Designing a minibinder against transcription elongation factor GreA

The target is transcription elongation factor GreA from Chloroflexota, possibly a single domain of it. All structures and effects described here come from prediction, so real binding may differ.

Target sequence: MVEERMILTQVGYDKLNNELQNLQTELREVIEELGDTHDDEGVGDSAQYSLATERERLQERVDYLKHVLVTAEVVDHAPTDTVSVGNRITVEEKDGEVFSFDLISQAEIINGRRGVSNESPVGRALIGHKVGDKVKAETPDGMVKYIVLTIEEIPEE

Starting binder, 64 residues: MSKSLFSILQKLLKSGDDKAVHEFLEKEAKKYIPGLTSKEISFAIAMIGPYGLLERIEKAERKQ

Predicted structure:
Amino acid sequence: MVEERMILTQVGYDKLNNELQNLQTELREVIEELGDTHDDEGVGDSAQYSLATERERLQERVDYLKHVLVTAEVVDHAPTDTVSVGNRITVEEKDGEVFSFDLISQAEIINGRRGVSNESPVGRALIGHKVGDKVKAETPDGMVKYIVLTIEEIPEE
Amino acid sequence: MSKSLFSILQKLLKSGDDKAVHEFLEKEAKKYIPGLTSKEISFAIAMIGPYGLLERIEKAERKQ
Repeated sequence: MVEERMILTQVGYDKLNNELQNLQTELREVIEELGDTHDDEGVGDSAQYSLATERERLQERVDYLKHVLVTAEVVDHAPTDTVSVGNRITVEEKDGEVFSFDLISQAEIINGRRGVSNESPVGRALIGHKVGDKVKAETPDGMVKYIVLTIEEIPEE
Repeated sequence: MSKSLFSILQKLLKSGDDKAVHEFLEKEAKKYIPGLTSKEISFAIAMIGPYGLLERIEKAERKQ
């Protein structure tokens, strides 16, 4: 079930709010360019169609971020005693392979931040576990197993 | 008023039909990201979720 609110660190919230402002500026520019293109009889229909498509894409992204930011639960610091949003997690996979990733909000993933989504199968399975825990995640391609090795704060910048 | 890929995915997710979500994303991914295997699509969904994969698909679409 899709949850109504998203958990963000304060740093994550601020970054998304800044991105919202950037998208709103970009949206205003595309809307203005559409108006100029409409008044300039030398511009072809395919250019107007491309701008209209971009406007719709930008509008939907703006609406999504507005909703996320209005409904978000903001936390000061991600705790590191259990896996939560805002952690850098190191896991051991089957065959002993070790890798690390940042567990972040879905909104941050959509805005291009690298990491594992808190709403993905792997992210949901990891949340709440402790160092040493064996975790099973049901993915579209089958079950994946991890051992949680470390839970750390993501460096703030 | 045309529907974006984001709006379509959002509706599919609200319906709760996980098979339809996976089929939609696989179909769209293969259009714009040549060489992406079904296994790689499943891995992306597992790690970054359906919206995360959609963002990658839309980025690839814009480069065409």

The binder's third helix lies against target Pro140 and Asp141, and the backbone of binder Ala46, Met47 and Ile48 hydrogen-bonds to target Val122, Ser120, Ser117 and Gln106. In the fourth helix, Tyr51 and Glu55 rest on target Ile110. The binder's N-terminal end reaches target Glu56, Glu60 and Tyr64.

Each trial is compared with the baseline, the best design so far, which changes only where stated. Mutations are always in the binder.

1. Serine in place of Phe6, with lysine in place of Ala46, is predicted to bind far worse. The variant cannot be placed reliably on the target. Phe6 lies against target Tyr64 in the baseline, while Ala46 sits by target Thr139 and bonds through its backbone to target Ser120 and Val122. A long, charged lysine may not fit so close an approach.

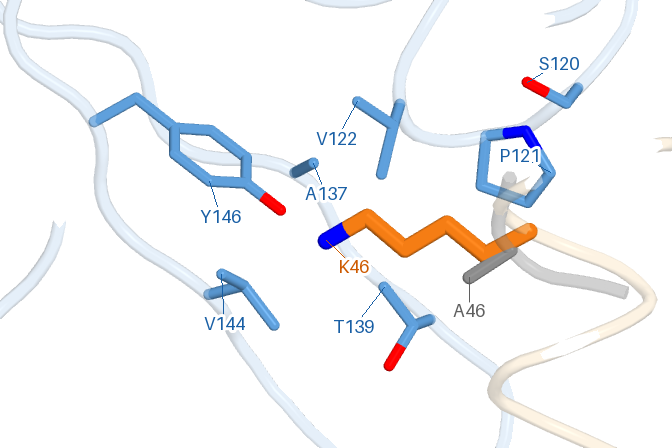
Lysine in place of Ala46, laid onto the earlier pose near target Ser120, Val122 and Thr139, with the old side chain gray, the new one orange and target residues blue. These views use one predicted model apiece and draw its polar contacts as dashes; the text follows the consensus of the predictions, so the two can differ.

2. Tyrosine in place of Ser4 and histidine in place of Ile48 score far below the baseline. Ser4 normally hydrogen-bonds to target Glu60, and Ile48 nestles against target Ile109. A polar ring may suit that hydrophobic contact poorly, though the variant's position is too uncertain to tell.

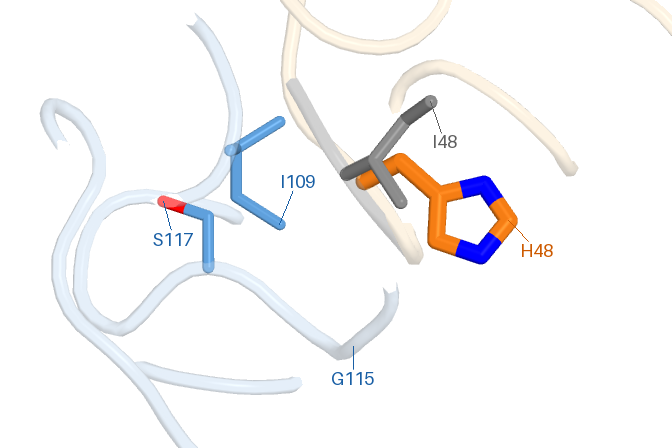
Histidine in place of Ile48, with target Ile109, Gly115 and Ser117.

3. With leucine in place of Ile45 and glutamate in place of Ala46, the design is far inferior by the score. No dependable binding mode emerges. Leucine keeps the nonpolar character that Ile45 presents to target Pro140, so the likelier problem is a larger, charged side chain at 46, beside target Val122.

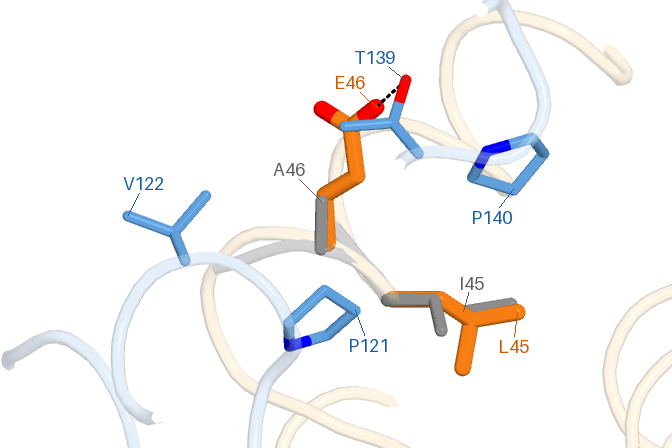
Leucine in place of Ile45 and glutamate in place of Ala46, with target Val122, Thr139 and Pro140.

4. Phenylalanine in place of His22, together with alanine in place of Met47, is expected to hurt. His22 only grazes target Pro140, whereas Met47 leans on target Val122 and makes backbone bonds to target Ser117 and Ser120. Alanine could keep those bonds but offers little hydrophobic surface, which may be why the variant's placement is uncertain.

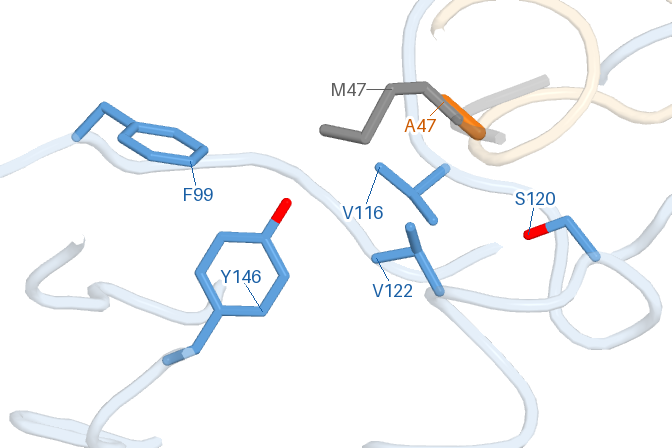
Alanine in place of Met47, with target Phe99, Val116 and Val122.

5. Asparagine in place of Phe6 and serine in place of Tyr51 are computed to be favorable. Asn6 gives up target Tyr64 and just brushes target Glu60, while Ser51 touches target Gln106 and Ile110 more lightly than tyrosine does. Elsewhere, binder Ser42 leaves target Pro140, but Met47 gains target Val116 and Arg56 bonds to the backbone of target Arg113. Shedding a bulky ring may let the binder settle differently. Both mutations enter the baseline.

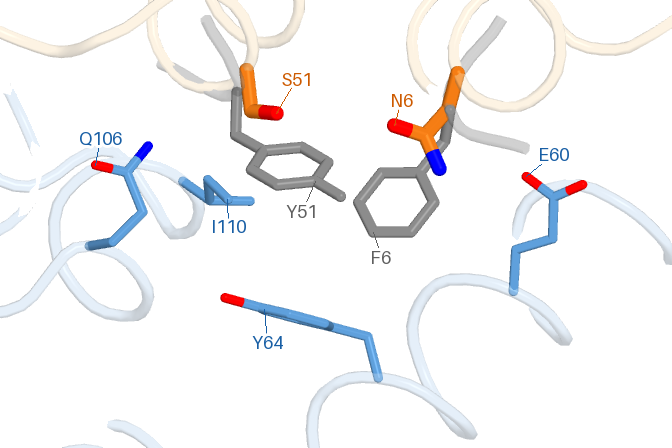
Asparagine in place of Phe6 and serine in place of Tyr51, with target Glu60, Tyr64, Gln106 and Ile110.

6. Tyrosine in place of Ala46, paired with glutamate in place of Arg56, is predicted to bind much worse. The resulting complex is poorly defined. Tyrosine probably crowds the backbone bonds at 46. Arg56 lies on target Gly112 and bonds to the backbone of target Ile109 and Arg113, and glutamate cannot take over as a hydrogen-bond donor.

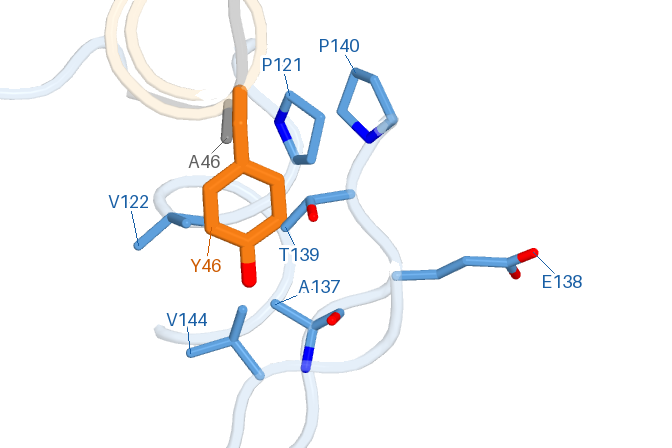
Tyrosine in place of Ala46, laid onto the earlier pose near target Pro121, Val122 and Thr139.

7. The variant with isoleucine in place of Met47 and lysine in place of Glu55 scores well below the baseline. Its placement is unreliable. Flexible Met47 now reaches target Phe99, Val116 and Val122, a patch that shorter, branched isoleucine may fill badly. Lysine also reverses the charge where Glu55 meets target Ile110, so either mutation could be responsible.

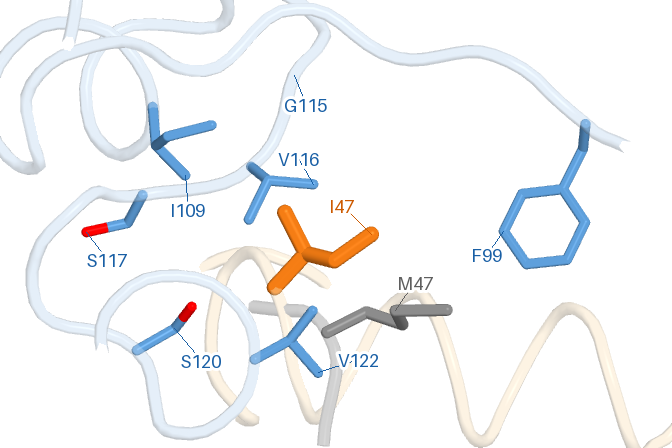
Isoleucine in place of Met47, with target Phe99, Val116 and Val122.

8. Serine in place of Ala46 and glutamate in place of Arg62 are computed to be strongly unfavorable. Arg62 sits against the like-charged target Arg57, so an acid might seem a natural fit, yet the variant finds no convincing position. Even a hydroxyl may be unwelcome at 46, near target Val122 and Thr139, though the two effects cannot be separated.

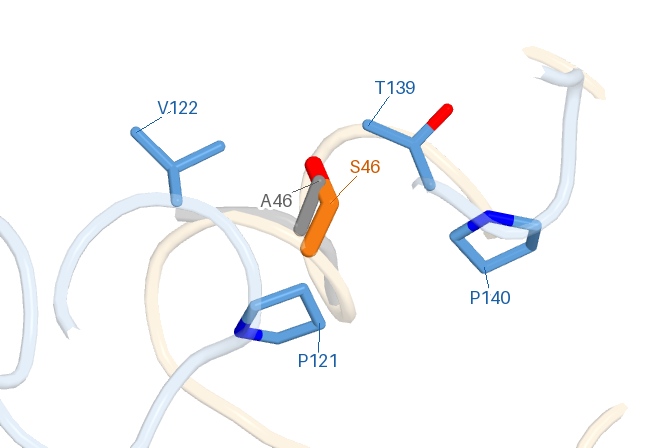
Serine in place of Ala46, with target Pro121, Val122 and Thr139.

9. Lysine in place of Ile45, along with alanine in place of Gly52, is expected to hurt badly. How this variant would sit is unclear. Lysine brings a charge to the nonpolar contact with target Pro140. Gly52 skims target Gln106, Ile109 and Ile110, where there may be no room even for a methyl group.

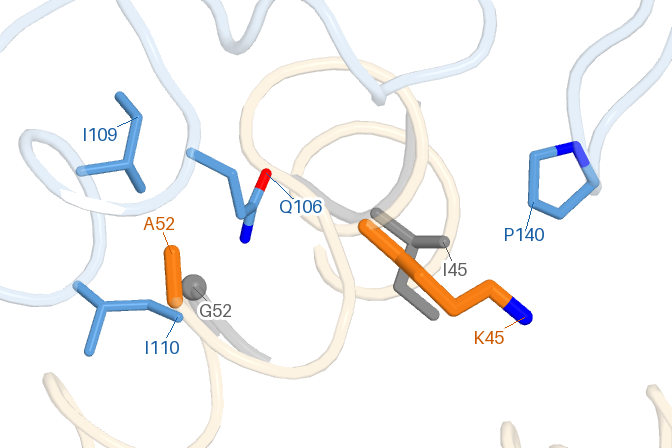
Lysine in place of Ile45 and alanine in place of Gly52, laid onto the earlier pose near target Ile109, Ile110 and Pro140.

10. Arginine in place of Lys39 and leucine in place of Gly52 give a design far inferior by the score. Again there is no trustworthy placement. Arginine preserves the positive charge where Lys39 lightly touches target Asp141, so suspicion falls on leucine crowding target Ile109 and Ile110.

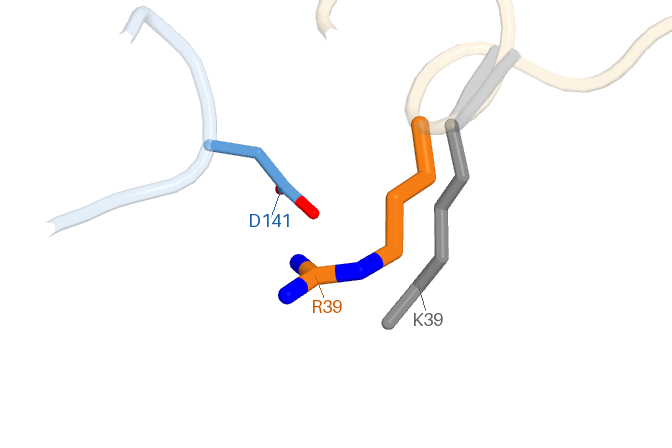
Arginine in place of Lys39, laid onto the earlier pose beside target Asp141.

11. With tyrosine in place of Ser4 and glutamine in place of Ile48, the binder is predicted to bind far worse. As in trial 2, the complex is ill defined and a polar residue replaces the partner of target Ile109. Both trials also alter the serine that bonds to target Glu60, so neither isolates position 48.

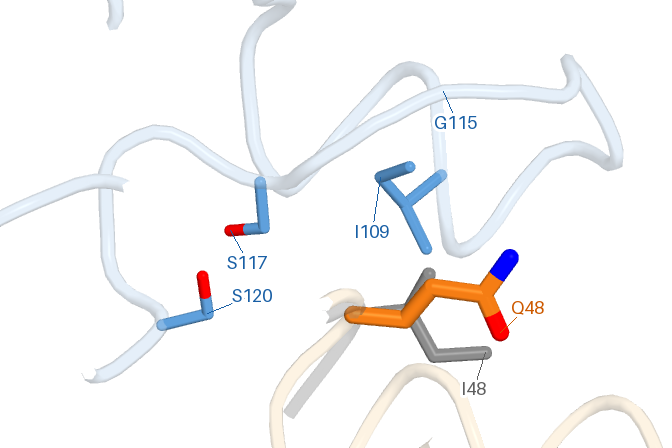
Glutamine in place of Ile48, with target Ile109, Ser117 and Ser120.

12. Tyrosine in place of Ile48, combined with leucine in place of Arg56, scores far below the baseline. The variant has no reliable orientation. Leucine cannot make arginine's bonds to the target backbone, and tyrosine may be too large beside target Ile109. Taken together, the mutations at 48 suggest a need for a compact aliphatic side chain.

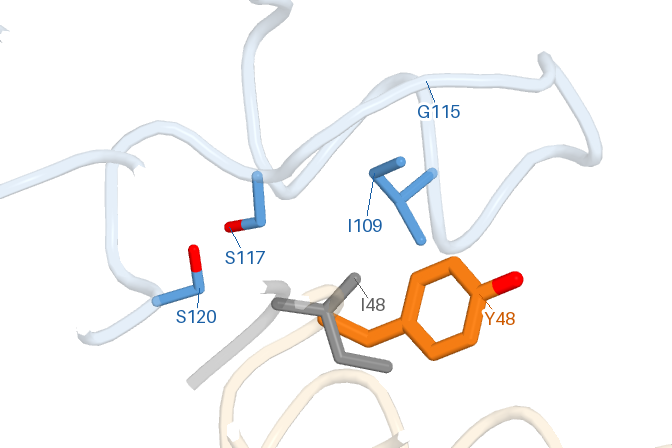
Tyrosine in place of Ile48, with target Ile109, Gly115 and Ser117.

13. Lysine in place of Glu55 and glutamate in place of Arg62 are expected to hurt greatly. Their baseline partners are target Ile110 and Arg57, and the new contacts cannot be read with confidence. The old ones do not explain the loss, but this pair shows that the setbacks in trials 7 and 8 need not come from positions 47 and 46 alone.

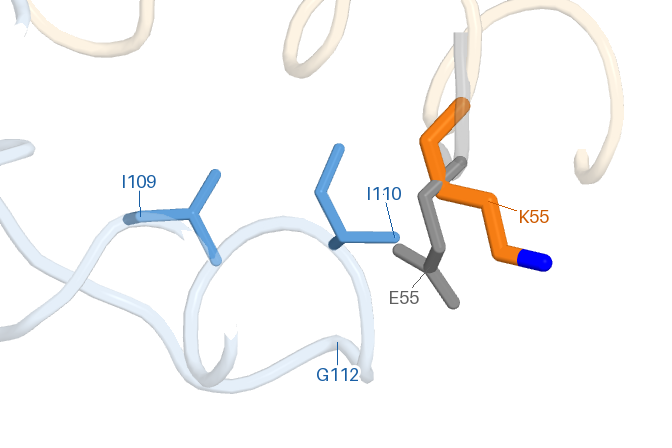
Lysine in place of Glu55, with target Ile109, Ile110 and Gly112.

14. Valine in place of Leu13, with leucine in place of Arg56, is computed to be unfavorable. Neither residue at 13 has a lasting target contact. Leu56 loses arginine's hold on target Ile109, Gly112 and Arg113, and the bond from binder Ser4 to target Glu60 also disappears. The lost hydrogen bonds are a plausible cause, although valine could disturb the binder's own fold.

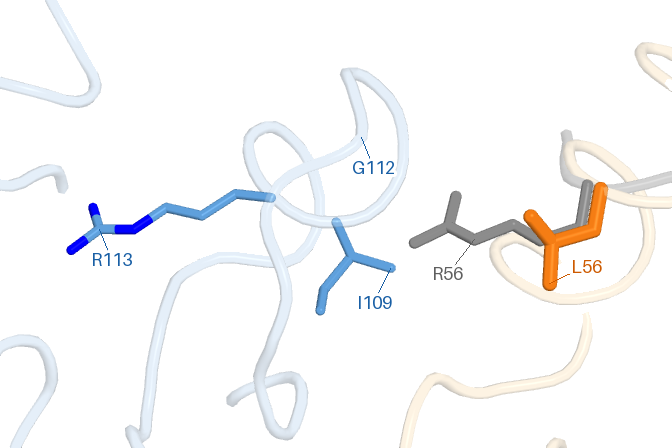
Leucine in place of Arg56, with target Ile109, Gly112 and Arg113.

15. Serine in place of Met1 and asparagine in place of His22 are predicted to bind better. Met1's packing and backbone bond with target Tyr49 give way to a faint touch on target Thr53, and binder Arg56 loses its bond to target Arg113. Asn22, however, settles on target Pro140, where His22 has no steady contact in the baseline. That gain may outweigh the losses, and both mutations are kept.

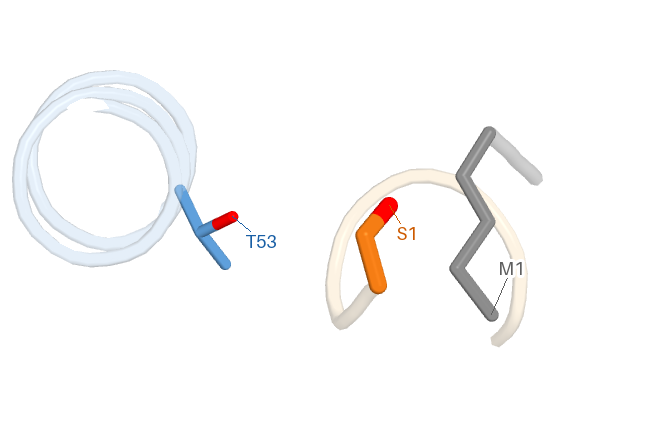
Serine in place of Met1 near target Thr53, with the old binder laid onto the new pose.

16. Arginine in place of Glu26 and tryptophan in place of Ser42 make the design superior by the score. Position 26 stays clear of the target. Ser42 meets only target Asp141, whereas Trp42 covers target Pro140 too, and binder Lys39 gains a salt bridge to target Asp141. A broad aromatic ring is a good partner for proline and probably contributes, though Arg26 may help by making the binder more positive. The pair joins the baseline.

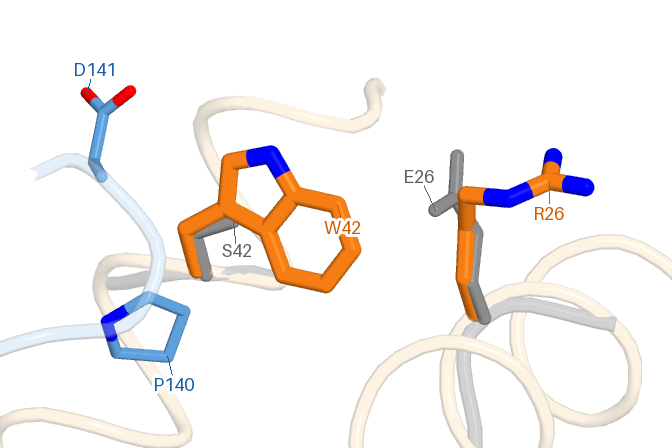
Tryptophan in place of Ser42 and arginine in place of Glu26, with target Pro140 and Asp141.

17. Tyrosine in place of Ser51, with threonine in place of Glu55, scores far below the baseline. Thr55 still meets target Ile110, but the restored tyrosine only grazes target Gln106 and Ile110, the latter a firmer contact for serine. Binder Asn22 and Ile45 both lose target Pro140. The ring may shift the whole binder, which would agree with trial 5.

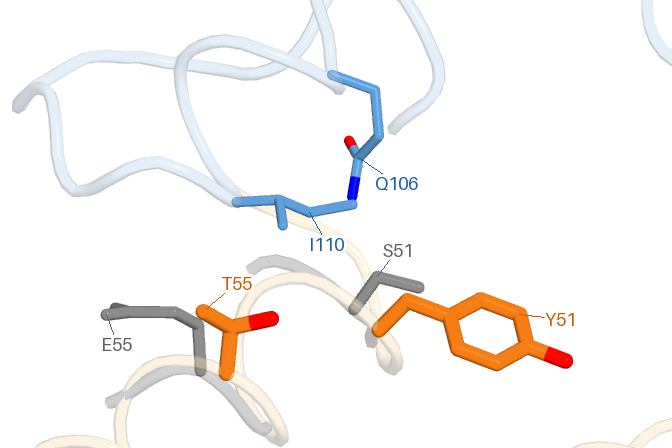
Tyrosine in place of Ser51 and threonine in place of Glu55, with target Gln106 and Ile110.

The best design overall comes from trial 16 and carries the mutations of trials 5, 15 and 16. It is predicted to bind far better than the start, with a confidently modelled interface.

Final binder: SSKSLNSILQKLLKSGDDKAVNEFLRKEAKKYIPGLTSKEIWFAIAMIGPSGLLERIEKAERKQ

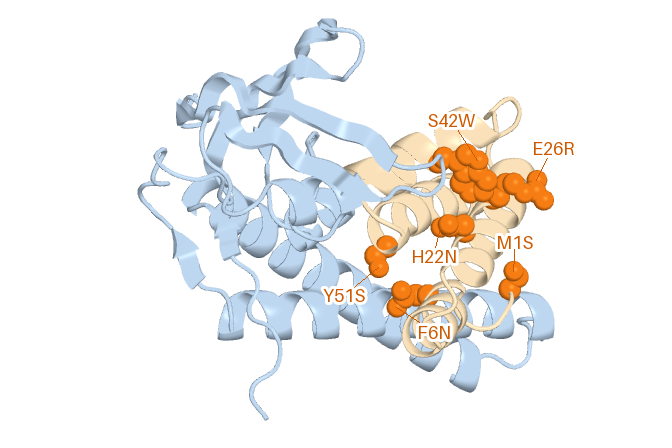
The final complex, with the target pale blue, the binder pale orange and side chains that differ from the start as orange spheres.

The predictions favor a binder anchored by the backbone of positions 46 to 48 against target Gln106, Ser117, Ser120 and Val122. The preferred side chains there are a tiny nonpolar alanine at 46, a flexible methionine at 47 for target Val116 and Val122, and isoleucine at 48 for target Ile109. Around target Pro140 and Asp141, they favor Asn22, aromatic Trp42, aliphatic Ile45 and positive Lys39. Near target Ile109 and Ile110, they favor small residues at 51 and 52, glutamate at 55 and arginine as a hydrogen-bond donor at 56.

Because mutations come in pairs, these preferences are inferences. They argue against larger or polar residues at 46, polar or aromatic ones at 48, bulk at 51 or 52, and charge reversal at 55, 56 or 62, even though binder Arg62 faces target Arg57.